Mutating a minibinder against a phosphopantetheine binding protein

The target is a phosphopantetheine binding protein from Nocardiopsaceae.

Target sequence: MTGPPWADAERDSRATAAWIAGLYAHILEVGDVSADSDFFVLGGTSLLAMRLLDTIAETTGTRIPVRAFYHATRVSELAREVDARLPDATRGA

Starting binder: SDEKARRLERLLAGPDPEAVRAFVRENPAAVRRILREMPPGEFRRELLEEFFGADEEFLAEDD

Folding the sequences together gives this model.
């Protein structure tokens, strides 16, 4: 999945988490990323975190603040931060 | 260094902002080296401002 699928559809938090897990896997070059996986435990660095947040911003239009990321380094936690910042599915976002 | 970079990462992920600032005060050259590897942008600006209490002028200073 090249980007999150929520432009005109119901947002699915599991879809966001699966997408984030894929980003962790790609950026960190690891194979087994789950909702509980922590970016830095898997070998992440600040430079890789920058690439992660840049990718999220480029794909979703949603910029995650750096401090929010450092308090939400597990896949599921980051997915919630992304979801909280996405426009509503309704027009007027 | 690689070791200092890992220590900085753990401090940034931790709950103690003063520990981050102390690390920067004691390791300015290492922190500058780590941050200069990042392109300019909002991520780097936020690290400088939110975590280090600094700005881009910190990166321009001599080691």
């Amino acid at each position: 999945m090249t980007g999150p699928p929520w432009a005109d559809a119901e947002r699915d938090s599991r879809a966001t988490a699966a997408w984030i897990a894929g980003l962790y896997a790609h950026i960190l070059e690891v194979g087994d990323v789950s909702a509980d996986s922590d970016f830095f435990v898997l070998g992440g660095t600040s430079l890789l975190a920058m690439r992660l947040l840049d990718t999220i911003a480029e794909t979703t239009g949603t910029r995650i603040p750096v401090r929010a990321f450092y308090h939400a380094t597990r896949v599921s936690e980051l997915a919630r931060e992304v979801d909280a910042r996405l426009p509503d599915a309704t027009r007027g976002a | 260094s690689d070791e200092k970079a890992r220590r900085l990462e753990r401090l940034l992920a931790g709950p103690d902002p003063e520990a981050v600032r102390a690390f920067v005060r004691e390791n300015p050259a290492a922190v500058r080296r780590i941050l200069r590897e990042m392109p300019p942008g909002e991520f780097r600006r936020e690290l400088l401002e939110e975590f280090f209490g600094a700005d881009e002028e910190f990166l321009a200073e001599d080691d």

Every structure and binding outcome described here is computed, and none is measured.

Round 1 applies E9L+M38D+L47M to the starting binder, our first reference. Binder E9 lies against target T45 and S46, hydrogen bonding to S46 and its backbone. Binder M38 touches target L47 and M50, and binder L47 touches target V66. Predicted affinity decreases sharply, and the model cannot place the variant reliably. Leucine cannot make glutamate's hydrogen bonds, and aspartate brings charge to a greasy patch, so either could be responsible.

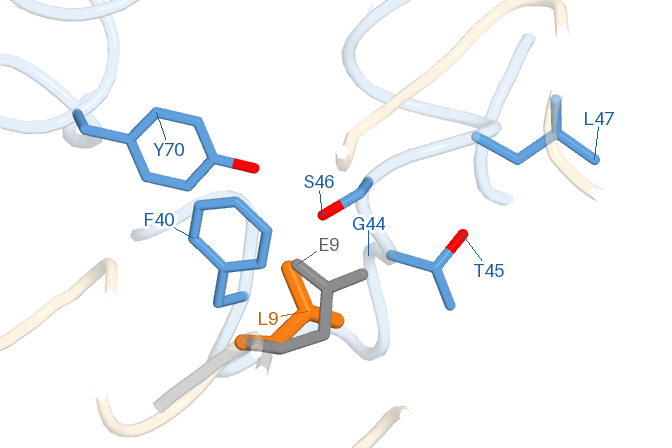
E9L on the reference pose near target T45 and S46, with the old side chain gray, the new one orange and target residues blue. Dashes in these pictures mark polar contacts in a single prediction; the text counts only contacts that most of the models share.

Round 2 tries E37I+F51Y. Binder E37 only grazes target L47, while binder F51 rests on target V66, R67 and Y70. The pair is far inferior by the score and yields no trustworthy complex. Tyrosine adds a hydroxyl that may be costly to bury, though E37I could also contribute.

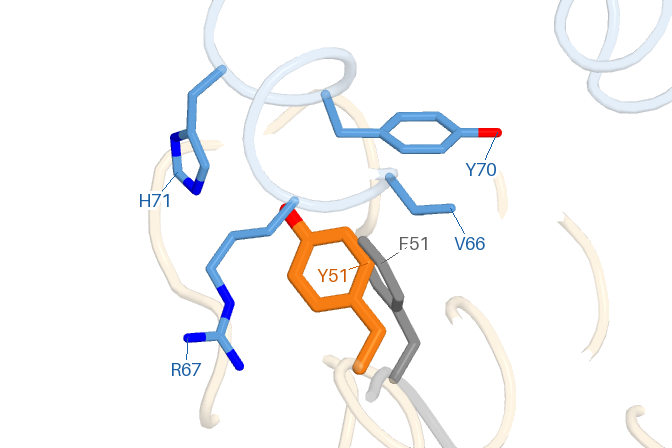
F51Y beside target V66, R67, Y70 and H71.

Round 3 makes the single mutation E46V. Binder E46 forms a salt bridge with target R63, packs against target V66 and hydrogen bonds to its backbone. The variant is expected to be a much weaker binder, with no dependable pose. A lone mutation lets us assign the effect to one position. Valine is short and nonpolar, so the likely cause is the loss of the polar contacts.

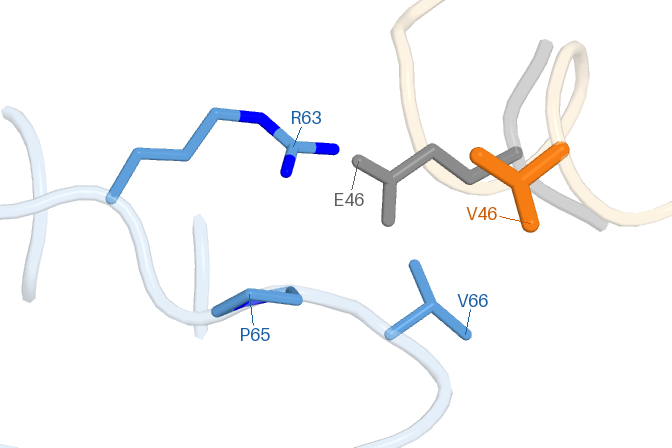
E46V on the reference pose, with target R63, P65 and V66.

In round 4, E46R replaces that same glutamate, the partner of target R63 and V66. It is predicted to destabilize the complex severely, leaving the binder's position uncertain. Arginine has length and polarity, but it would face R63 with a like charge and cannot accept a hydrogen bond from a backbone NH. The site seems to need an acceptor.

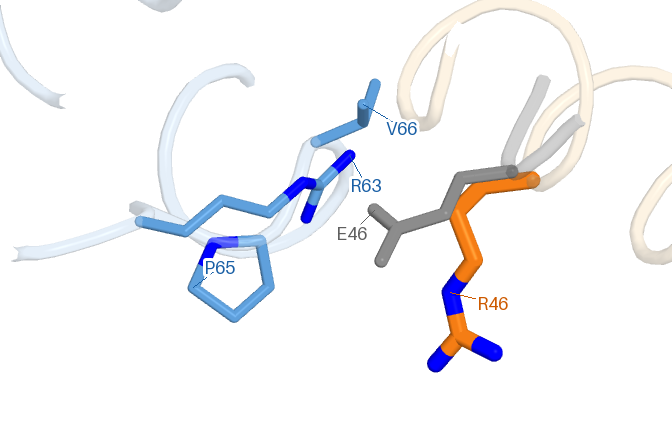
E46R on the reference pose, with target R63, P65 and V66.

Round 5 combines E9N+P39M+E46D. Binder E9 bonds to target S46, binder P39 touches target M50, and binder E46 engages target R63 and V66. Predicted affinity is far lower, and no convincing pose emerges. Asparagine and aspartate stay polar but are a carbon shorter than glutamate and may fall short of their partners. Removing proline could also loosen the loop.

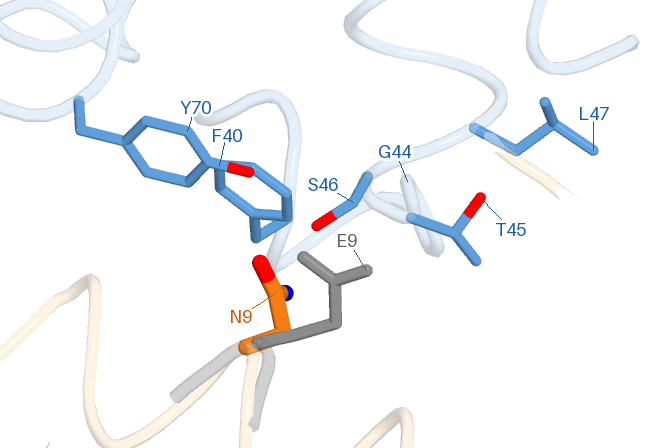
E9N on the reference pose, near target T45, S46 and L47.

Round 6 tests E9S+L12F+F51Y. Binder E9 meets target T45 and S46, while binder L12 and F51 both lean on target Y70, with F51 also reaching V66 and R67. By the score this variant is greatly inferior, and its docking is unresolved. Serine may be too short, and the larger side chains may crowd Y70. F51Y has now appeared in two losses, but never alone.

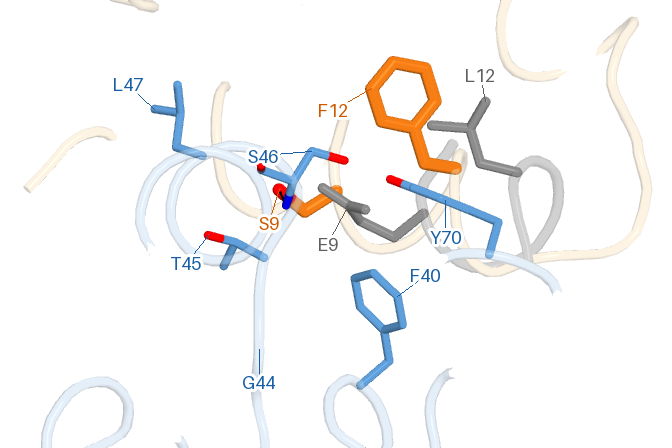
E9S and L12F near target F40, T45, S46 and Y70.

Round 7 introduces P17E+L47M+F51M. Binder P17 has no lasting target contact, binder L47 touches target V66, and binder F51 covers target V66, R67 and Y70. Predicted affinity increases greatly, and this variant becomes the reference. The new E17 forms a salt bridge with target R67, M47 reaches Y70 as well as V66, and M51 keeps the phenylalanine's partners. Binder M38 loses its contact with target M50. The added charge pair and the flexible methionines, which can mold to an uneven surface, plausibly help, but their shares cannot be separated. L47M was also part of the loss in round 1, a reminder that a combination says little about any one member.

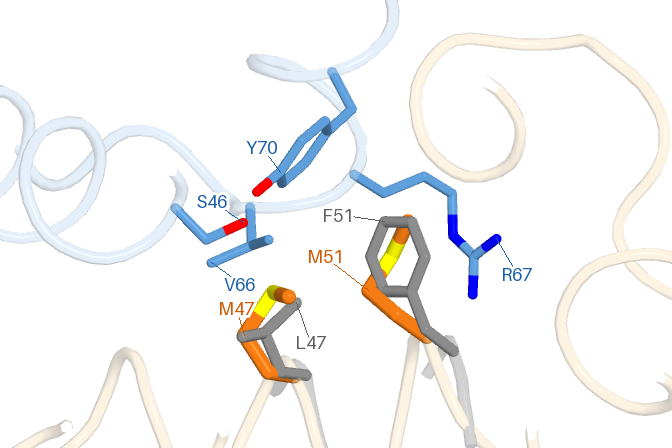
F51M and L47M with target S46, V66, R67 and Y70.

Round 8 brings E9K+M47R. In the current reference, binder E9 touches target F40 and T45 and hydrogen bonds to the S46 backbone, while binder M47 lies on target V66 and Y70. A much weaker binder is expected, and the model settles on no clear arrangement. Lysine cannot accept the backbone hydrogen bond, and arginine would put charge on a hydrophobic surface close to the positive target R67.

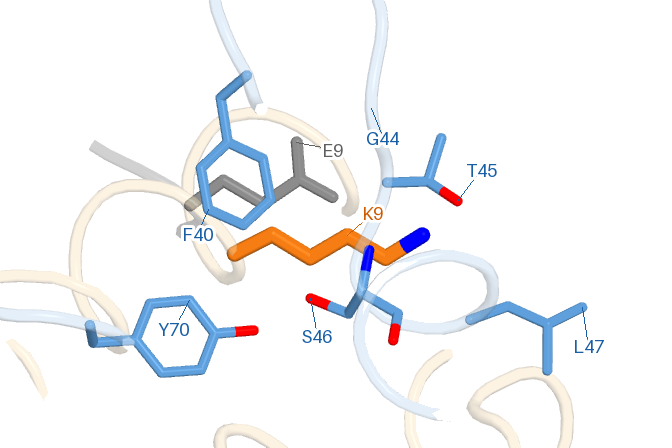
E9K on the reference pose, near target F40, T45 and S46.

Round 9 is G14Q+F43T+M47N. Binder G14 just brushes target H71, binder F43 nestles among target A49, M50, L53 and V66, and binder M47 contacts target V66 and Y70. The set is predicted to destabilize the complex greatly, with no credible pose. Putting small polar residues in place of F43 and M47 probably strips away much of the hydrophobic contact, although G14Q cannot be cleared.

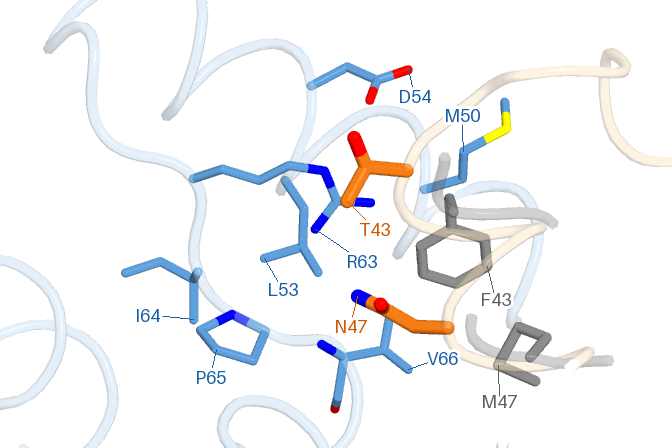
F43T and M47N on the reference pose, near target M50, L53 and V66.

Round 10 changes three binder glutamates with E17M+E42F+E46D. E17 pairs with target R67, E42 rests against target R63, and E46 here touches target V66 and bonds to its backbone. Predicted affinity decreases steeply, and the binding mode is undetermined. Less negative charge now faces the target's arginines, and the shorter aspartate may miss the V66 backbone. Either could explain the drop.

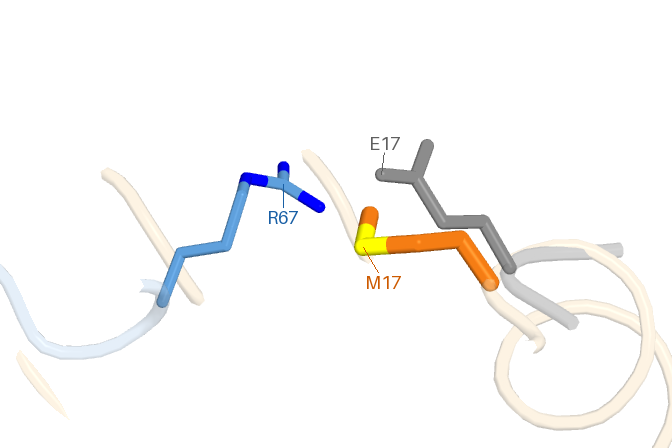
E17M on the reference pose, beside target R67.

Round 11 pairs E46Q+M51F. Binder E46 holds the backbone of target V66, and binder M51 sits on target V66, R67 and Y70. The result is far inferior by the score and lacks a reliable pose. Glutamine matches glutamate's length but is neutral and a weaker acceptor. Since phenylalanine occupied position 51 in the starting complex, suspicion leans toward E46Q, though the ring may fit less well beside M47.

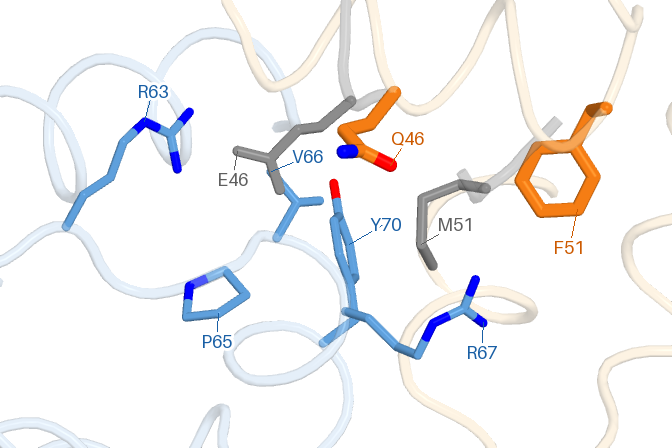
E46Q and M51F on the reference pose, with target R63, V66, R67 and Y70.

Round 12 tests A13Y alone. Binder A13 makes only glancing contact with target Y70 and H71. Predicted affinity is much lower, and the binder finds no well-defined placement. A light contact need not mean spare room: alanine probably sits where the two surfaces come too close for a tyrosine ring.

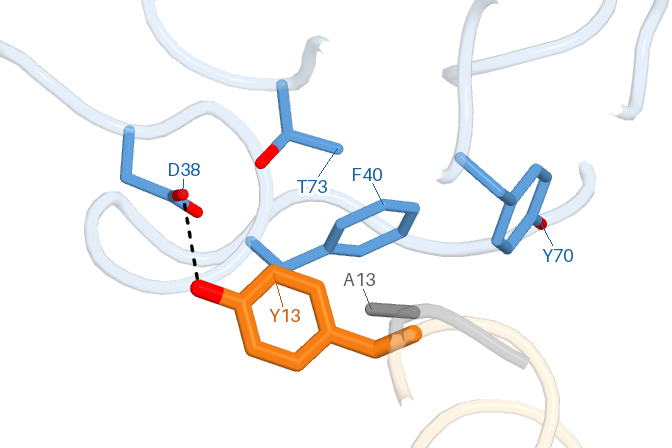
A13Y among target D38, F40, Y70 and T73.

Round 13 makes P39V, in a binder loop where the proline touches target M50. This is expected to give a far weaker binder, and the predicted docking is unreliable. Valine is also small and hydrophobic, so the contact alone does not explain the loss. Proline's ring restricts the backbone and may hold the loop in shape ahead of the helix carrying binder F43 and E46.

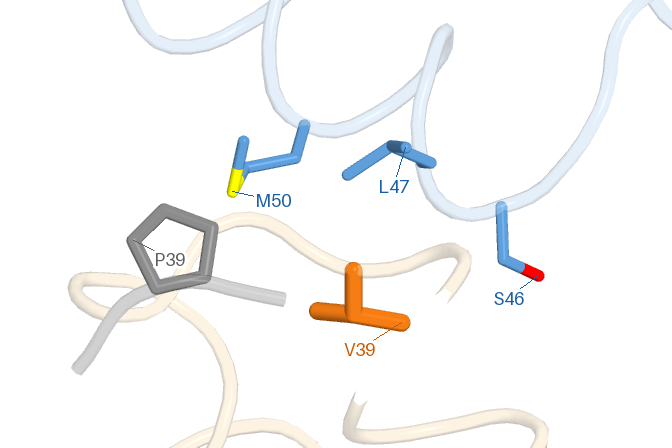
P39V on the reference pose, with target S46, L47 and M50.

Round 14 tries P15A+I34V. Binder P15, in a loop, skims target H71, and binder I34 has no regular contact with the target. Predicted affinity is higher, so both mutations join the reference. A15 now packs against H71, while V34 stays clear of the target. Elsewhere, binder A13 gains target F40 and binder M38 settles on target L47, while binder E9 leaves target F40 and binder M51 leaves target V66. The binder seems to reseat a little, perhaps through a freer loop or altered internal packing, and neither mutation can take sole credit.

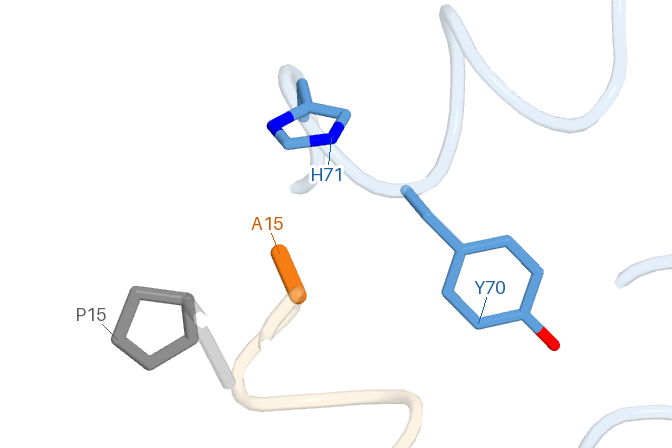
P15A near target Y70 and H71, with the earlier binder laid onto the variant's pose.

Round 15 applies E9K+E46N. In this reference, binder E9 touches target T45 and hydrogen bonds to S46 and its backbone, and binder E46 bridges to target R63 and bonds to the V66 backbone. The pair is predicted to destabilize the complex heavily, and no firm pose results. Both carboxylates are gone, which probably weakens the polar anchoring at separate sites at once.

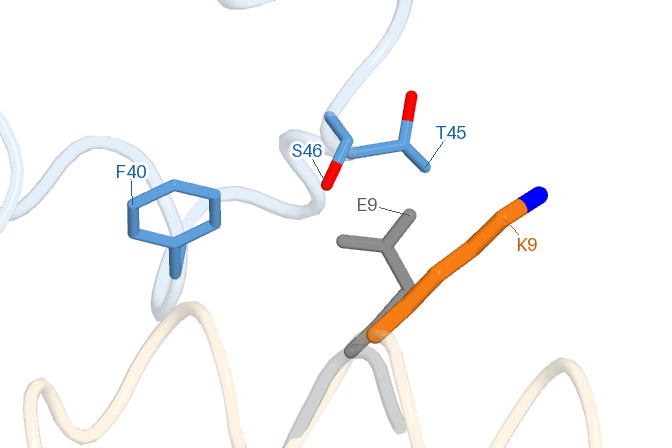
E9K on the reference pose, with target F40, T45 and S46.

Round 16 combines E9L+E46Q+M51F. The binder's glutamates hold target S46, R63 and V66 as before, and binder M51 contacts target R67 and Y70. Predicted affinity decreases drastically, with the binder's placement in doubt. Each mutation has appeared in an earlier loss, and missing carboxylates are again a likely cause. E9 has never been changed alone, however, so the case for it is less direct than for E46.

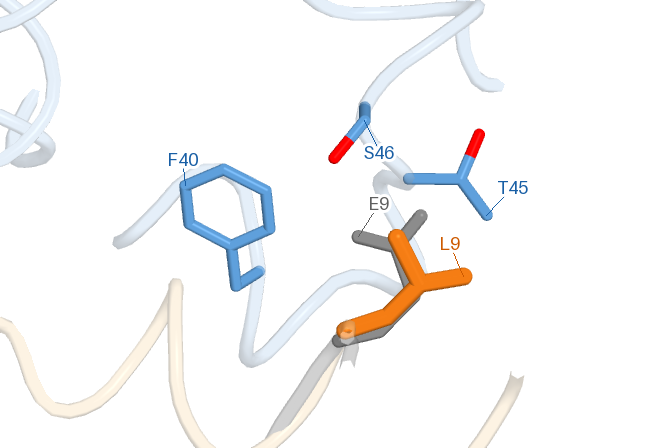
E9L on the reference pose, with target F40, T45 and S46.

Round 17 makes A54L, at a binder loop position with no consistent target contact. The variant is superior by the score and becomes the reference. L54 makes no consistent contact either, so direct packing on the target does not explain the gain. It may steady the binder's own fold. In this model, binder E17 also hydrogen bonds to target H71, and binder M51 again touches target V66.

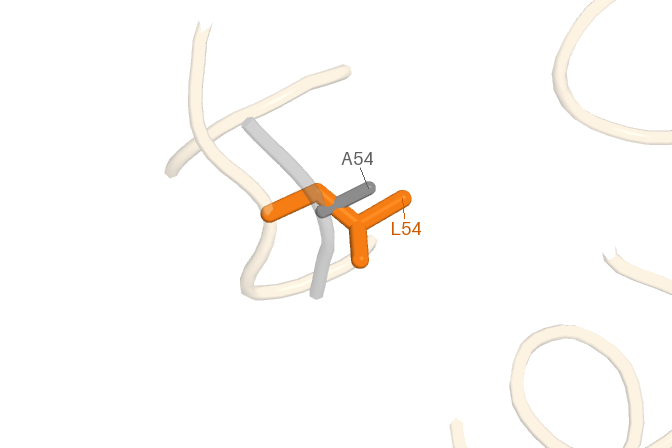
A54L, with no target residue close enough to be drawn.

The best design overall is the round 17 variant, which carries P15A+P17E+I34V+L47M+F51M+A54L. Its interface is predicted with confidence, and its predicted affinity is far higher than that of the starting binder.

Final binder: SDEKARRLERLLAGADEEAVRAFVRENPAAVRRVLREMPPGEFRREMLEEMFGLDEEFLAEDD

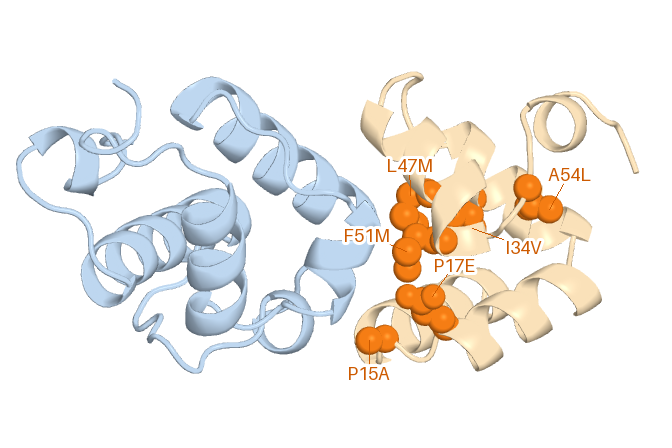
The final complex, with the target pale blue, the binder pale orange and side chains that differ from the start as orange spheres.

For this target, the predictions favor a hydrophobic center edged with glutamates. In the center, binder F43 covers target A49, M50, L53 and V66, and flexible methionines at binder positions 47 and 51 lie over target V66 and Y70. Binder L12 adds to the cover of Y70, and binder M38 meets target L47. At the edges, binder E46 engages target R63 and the V66 backbone, binder E9 bonds to target S46, and binder E17 pairs with target R67 and H71. The evidence is firmest for E46, since the others change only in combinations.

The predictions also favor keeping proline at binder position 39, alanine at 13 and leucine at 54, with alanine at 15 and valine at 34 supported as a pair. They argue against shortening, neutralizing or reversing the charge of the anchoring glutamates, putting polar or charged side chains in the hydrophobic center, and adding a bulky ring at binder position 13.